# Fitting a minibinder to a RelE/ParE family toxin

This site asks a binder to cover nonpolar side chains scattered among charged ones, across two helices and an exposed strand. Burying the nonpolar surface releases water, but any charge or backbone group buried with it needs a new partner. The target is a type II toxin-antitoxin system RelE/ParE family toxin from Pedobacter glucosidilyticus, and the binder is an 85-residue minibinder with an N-terminal loop and two helices. All structures and binding outcomes here are computed predictions, not assay measurements.

Target sequence: MVQRKLRLKVLPTAISDLKEIASYIAINSPKYAKIEVDRIIAFLRKIPTHPLKGKSFFYKNIEAHQLIFKHYLIIYKIDDGFIIILTIHHTARLIANHPNLDDNA

Starting binder: QNENDNMDEESERKLRRFQRKLERLIRIKRIIDSQIEGAERQFRERVARAGGETEEVKEEEKKAKKTIKELKKIARRAMANFFEN

Each mutant is compared with the parent, the best design so far. Replacements always refer to the binder.

## The N-terminal loop and the helical face

If you make D8N, E12L, F18L and F83D, predicted binding drops sharply. No reliable pose emerges, so only the parent's contacts offer clues. There, binder Glu12 forms a salt bridge with target Arg45, binder Phe18 lies against target Leu18, Lys19, Ala22 and Val37, and binder Phe83 covers target Ala22, Ser23 and Ala26. Losing a charge pair and both rings together may be too much.

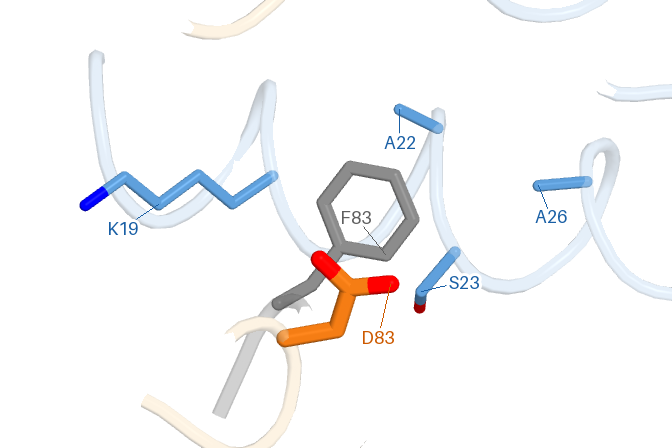
F83D laid onto the parent's pose near target Lys19, Ala22, Ser23 and Ala26, with the old side chain gray, the new one orange and target residues blue. Throughout, dashed lines are the polar contacts of just the one model drawn; the text follows the consensus of the predictions, so the two can differ.

Carrying N6G and K29R, the binder is predicted to bind like the parent. Binder Gly6 keeps the backbone hydrogen bond to target Leu8, which requires no side chain. Binder Arg29 still rests on target Pro30 and adds a hydrogen bond to the backbone of target Asn28, without evident net benefit.

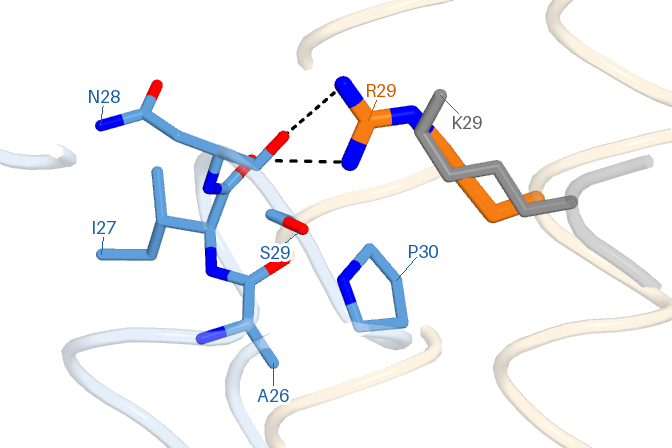
K29R beside target Ala26, Ile27, Asn28 and Pro30.

With N2Y, M7Y, D8V and L15V, modelled affinity falls steeply. The mutant cannot be placed with confidence. In the parent, binder Met7 lies against target Leu8 and Arg45, binder Asp8 pairs its backbone with target Leu8, and binder Leu15 touches target Ile41. Altering these together may unseat the loop, but no single cause can be identified.

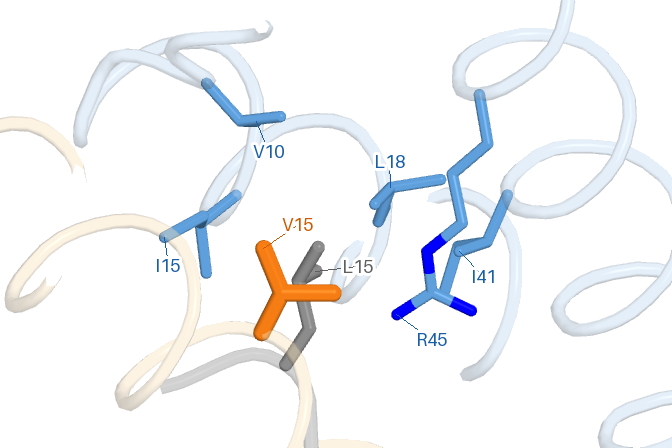
L15V among target Val10, Ile15, Leu18 and Ile41.

Make M7Q and L22V, and expected binding goes far down. Again the pose is uncertain. Glutamine puts a polar amide where binder Met7 meets target Leu8, while valine, shorter and less suited to a helix, replaces binder Leu22 against target Lys34 and Val37. Either could weaken the nonpolar packing.

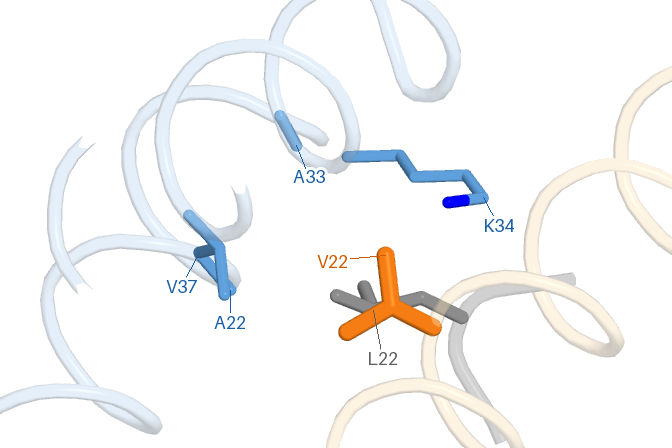
L22V facing target Ala22, Ala33, Lys34 and Val37.

Carrying N6G, M7V, S11T and Q19R, the binder is predicted to bind worse than the parent. Binder Gly6, Val7 and Thr11 keep their predecessors' partners, and binder Arg19 turns a hydrogen bond with target Asp38 into a salt bridge. Target Ile15 passes from binder Lys14 to Leu15, and binder Phe83 slides from target Ala26 toward Lys19. These contacts do not clearly explain the loss.

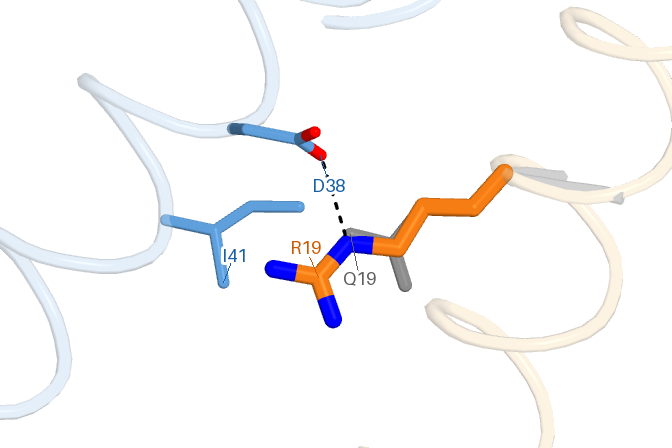
Q19R next to target Asp38 and Ile41.

With E3Y, N6E, S11W and Q19W, computed affinity plunges. No dependable pose is found. In the parent, the small binder Ser11 hydrogen-bonds to the backbone of target Val10, and binder Gln19 sits against target Asp38 and Ile41. Tryptophans could crowd both places, though the loop replacements may also contribute.

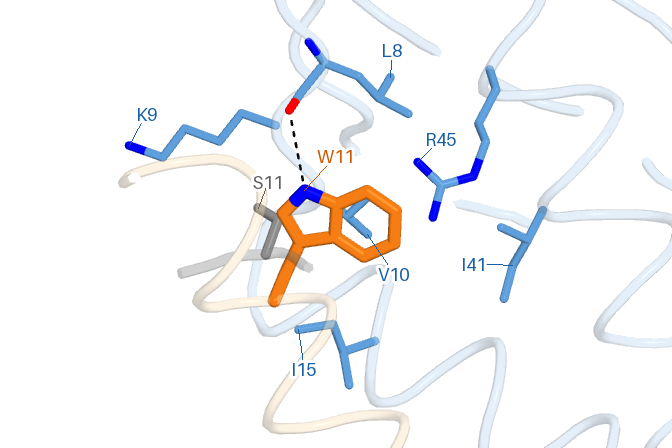
S11W near target Leu8, Lys9, Val10 and Ile15.

## The strand edge and the length of helix 1

If you make S11T and F83R, predicted binding stays put. Binder Thr11 preserves the hydroxyl and the hydrogen bond to target Val10. Binder Arg83 only grazes target Lys19 and Ser23, while the binder's Phe82 takes up contact with target Ala22. The ring at position 83 seems dispensable, perhaps because its neighbor compensates.

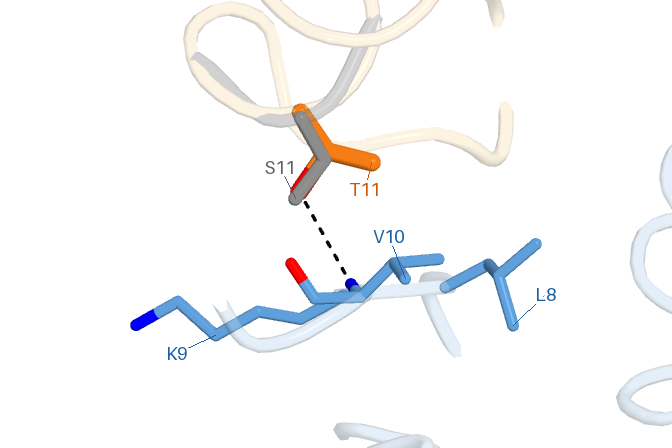
S11T against target Leu8, Lys9 and Val10.

Carrying D8E, E9A, S11E and F18L, the binder is expected to bind less well than the parent. Binder Glu8 loses the backbone pairing with target Leu8, and binder Glu11 touches target Val10 without hydrogen-bonding to it. Binder Leu18 keeps target Leu18 and Lys19 but no longer reaches Ala22 or Val37. A looser strand and a smaller central side chain are both plausible causes.

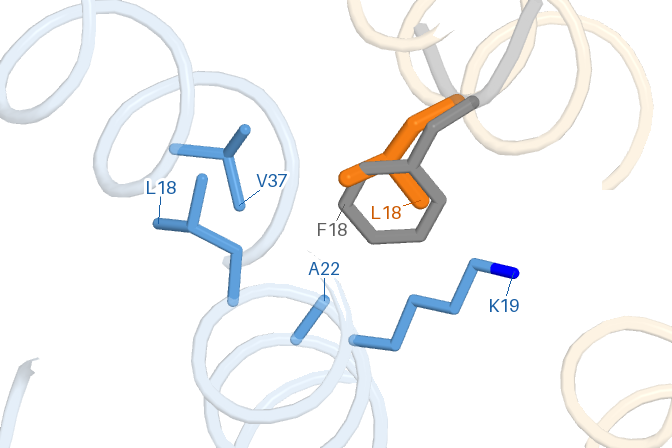
F18L facing target Leu18, Lys19, Ala22 and Val37.

With D5W and L15Y, modelled affinity falls a long way. The complex has no trustworthy pose. In the parent, binder Asp5 has no lasting contact, whereas binder Leu15 rests on target Ile41. That makes tyrosine the likelier culprit, since it brings a rigid ring and a hydroxyl into a largely aliphatic patch.

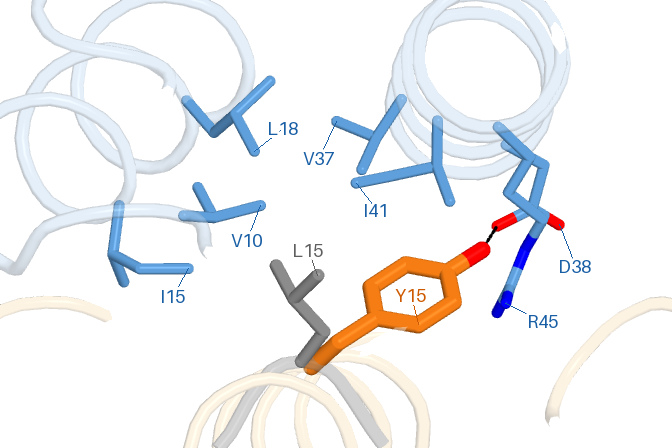
L15Y among target Val10, Ile15, Val37 and Ile41.

Make K14W and L22D, and predicted binding goes down heavily. The placement is again unreliable. Tryptophan adds bulk where binder Lys14 leans on target Ile15. Aspartate replaces binder Leu22 with a charge facing target Val37, which would probably be costly to strip of water even with target Lys34 nearby.

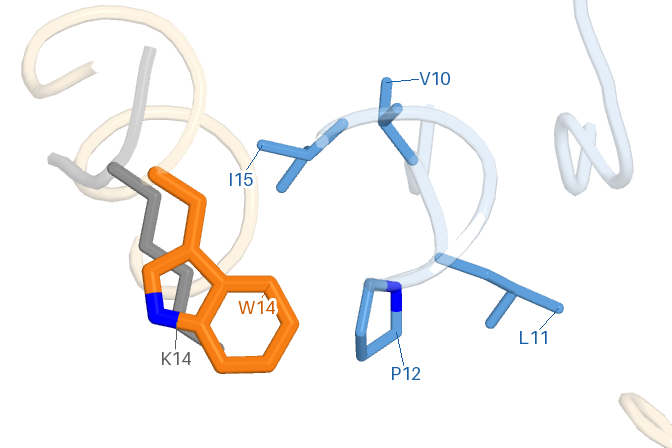
K14W near target Val10, Pro12 and Ile15.

Carrying E3F, D8A, E12N and I26L, the binder is predicted to bind far worse than the parent. No convincing pose results. Asparagine at binder position 12 cannot form the salt bridge with target Arg45, and leucine reshapes binder Ile26 where it meets target Pro30, Lys31 and Lys34. The loop also loses acidic groups near a basic strand. These effects cannot be separated.

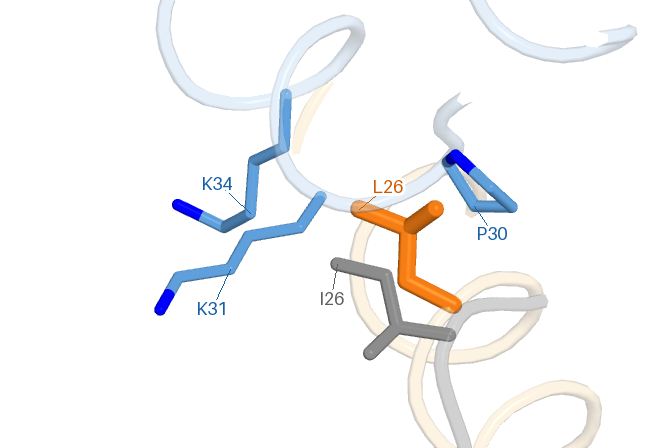
I26L beside target Pro30, Lys31 and Lys34.

## Helix 2 and the rim of the site

With M79L and F83K, modelled affinity rises. Binder Met79 only brushed target Ala26 and Pro30, whereas Leu79 settles against target Ala26 and Ile27. Binder Lys83 keeps contact with target Ser23, binder Phe82 covers target Lys19 and Ala22, and binder Leu22 gains target Ala33. Helix 2 appears better seated, although neither replacement is tested alone. This mutant becomes the parent.

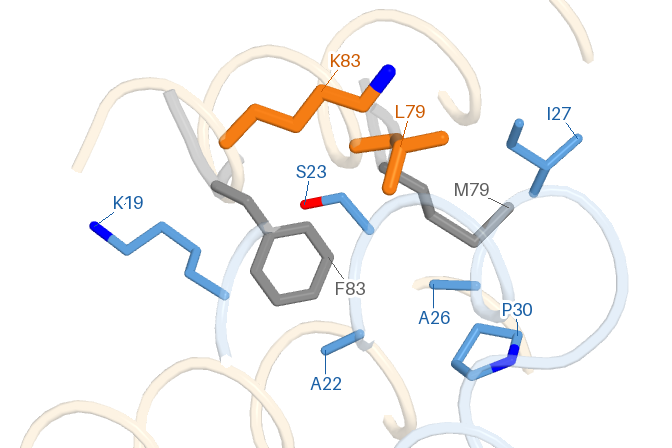
M79L and F83K along target Lys19, Ala22, Ser23, Ala26 and Ile27.

If you make M7R, E12M, I26T and K83R, predicted binding goes down. Binder Arg7 leaves target Leu8 and Arg45, perhaps repelled by the latter, and binder Met12 trades the salt bridge for contact with target Leu8. The loop's backbone pairing disappears. Binder Thr26 also loses target Lys31, so the interface seems to loosen at both ends.

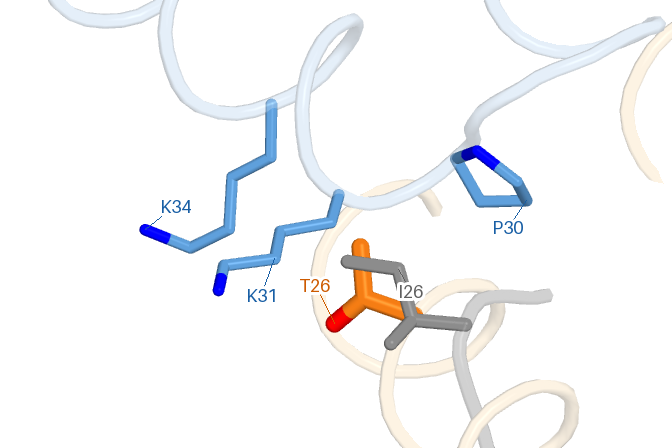
I26T beside target Pro30, Lys31 and Lys34.

Carrying N6H, D8E, E23L and R30K, the binder is expected to bind worse than the parent. Binder His6 and Glu8 no longer pair with target Leu8, and binder Met7 loses its packing. Instead, binder Glu8 and Asp5 form salt bridges with target Arg7. Binder Leu23 touches target Lys34 but cannot balance its charge. The new ion pairs apparently fail to repay these losses.

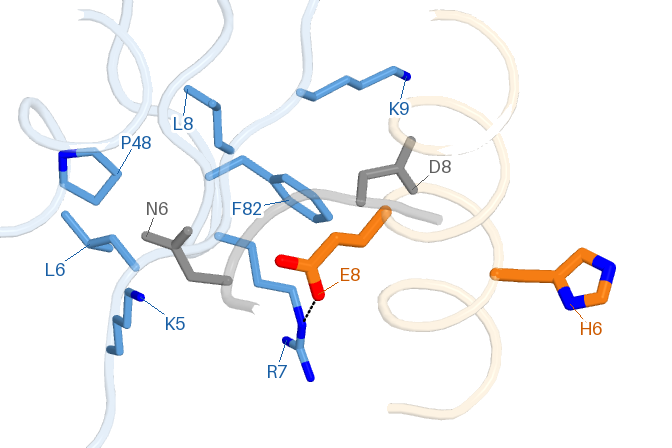
D8E and N6H near target Lys5, Arg7, Leu8 and Lys9.

With N6G, F18L, Q19S and F82W, computed affinity falls. Binder Leu18 retains only target Lys19, and binder Ser19 gives up the hydrogen bond to target Asp38 and the contact with Ile41. Binder Trp82 keeps the old ring's partners and gains a backbone hydrogen bond to target Lys19. Thinning the middle of helix 1 probably outweighs that addition.

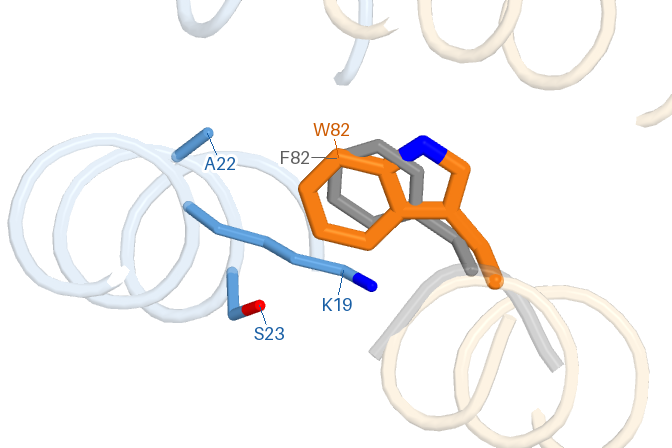
F82W against target Lys19, Ala22 and Ser23.

## The helical groove and the strand beside it

Make E3D, L22M, K29R and K72R, and predicted binding goes up. Binder Met22 keeps target Ala33, Lys34 and Val37 and extends to Ala22, which binder Phe18 releases. Binder Arg29 hydrogen-bonds to the backbone of target Ala26 and Ile27, at the end of a helix where carbonyls are exposed. Binder Asp3 and Arg72 make little or no contact. Since K29R brought no gain alongside N6G, the longer, flexible methionine is a plausible contributor, though not an isolated one. All four replacements pass into the new parent.

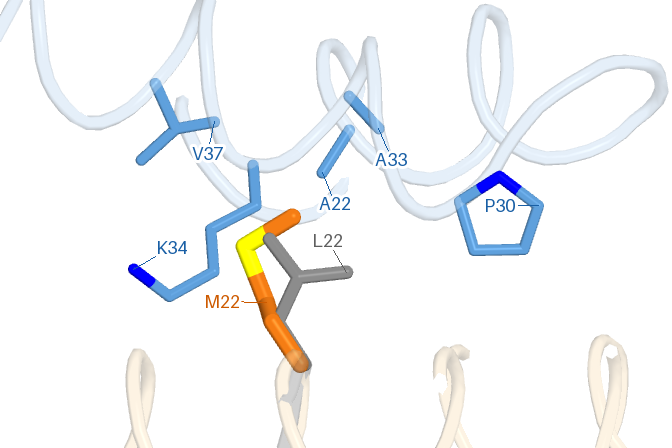
L22M among target Ala22, Ala33, Lys34 and Val37.

Carrying N6D and M7Q, the binder is predicted to bind worse than the parent. Binder Gln7 leaves target Leu8 and Arg45 to hydrogen-bond with Lys9. The backbone pairing of binder positions 6 and 8 is lost, and binder Asp5 and Asp8 move toward target Arg7. This suggests that a nonpolar side chain at position 7 helps hold the loop in register.

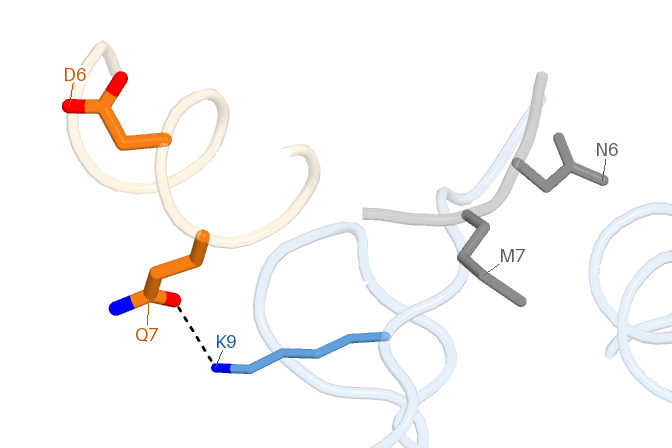
M7Q and N6D near target Lys9, with the old binder laid onto the new pose.

With K65R and K83R, modelled affinity holds steady. Binder position 65 stays clear of the target. Binder Arg83 still touches target Ser23 but lacks the salt bridge that Lys83 makes with target Glu20 in this parent, so that ion pair seems to add little.

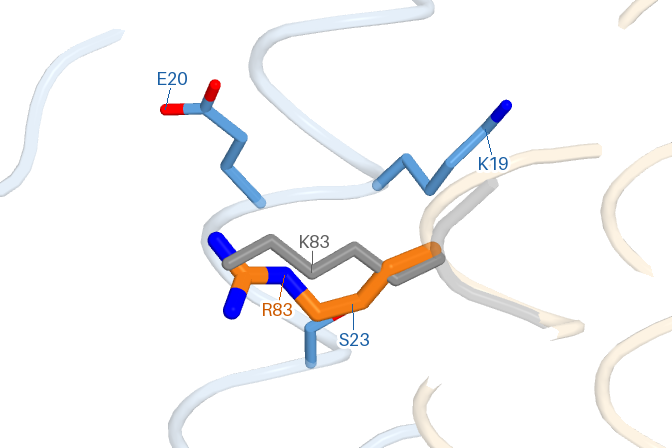
K83R near target Lys19, Glu20 and Ser23.

If you make D3E, N6M, M7F and L15V, predicted binding is about unchanged. Binder Met6 keeps the backbone bond to target Leu8 and reaches Pro48. Binder Phe7 retains target Leu8 and Arg45 and spreads onto Val10, Ile41 and Leu44. Meanwhile binder Val15 withdraws from target Val10 and Ile15, and binder Met22 loses target Val37. Gains and losses may cancel, and the parent stays.

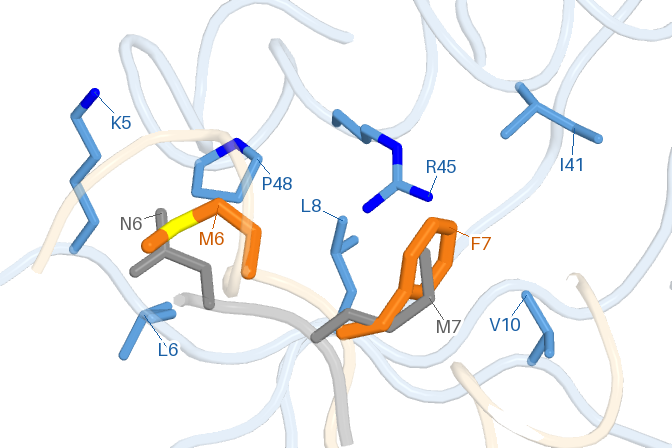
M7F and N6M among target Leu8, Val10, Ile41, Arg45 and Pro48.

## What the target asks of a binder

The best design carries E3D, L22M, K29R, K72R, M79L and F83K. It is predicted to bind far better than the start, with a confidently modelled interface.

Final binder: QNDNDNMDEESERKLRRFQRKMERLIRIRRIIDSQIEGAERQFRERVARAGGETEEVKEEEKKAKKTIKELRKIARRALANFKEN

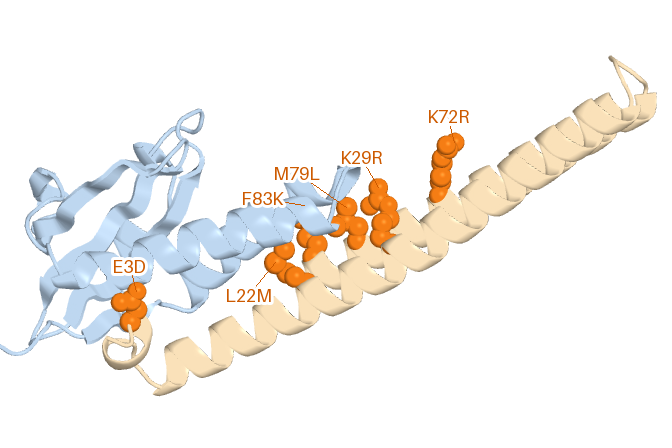
The whole final complex, with the target pale blue, the binder pale orange and the side chains that differ from the start as orange spheres.

The predictions favor a loop whose backbone at binder positions 6 and 8 pairs with target Leu8. Position 6 tolerates glycine or methionine, while every mutant replacing Asp8 fares worse. Position 7 suits methionine or phenylalanine, position 11 a small hydroxyl side chain for target Val10, and position 12 a glutamate for target Arg45.

Along binder helix 1, they favor aliphatic Leu15, aromatic Phe18, long nonpolar Met22 and branched Ile26, covering the target from Ile15 and Ile41 to Pro30. Binder Gln19 and Glu23 partner target Asp38 and Lys34, and binder Arg29 meets the exposed backbone at target Ala26 and Ile27. On helix 2, binder Leu79 and Phe82 cover the target's Ala22, Ala26 and Ile27, while position 83 accepts lysine or arginine.

Because replacements come in groups, the cautions are inferences. The predictions disfavor polar side chains at binder position 7, large rings at 11, 14, 15 and 19, smaller side chains at 18 and 22, and new salt bridges gained at the cost of the strand pairing.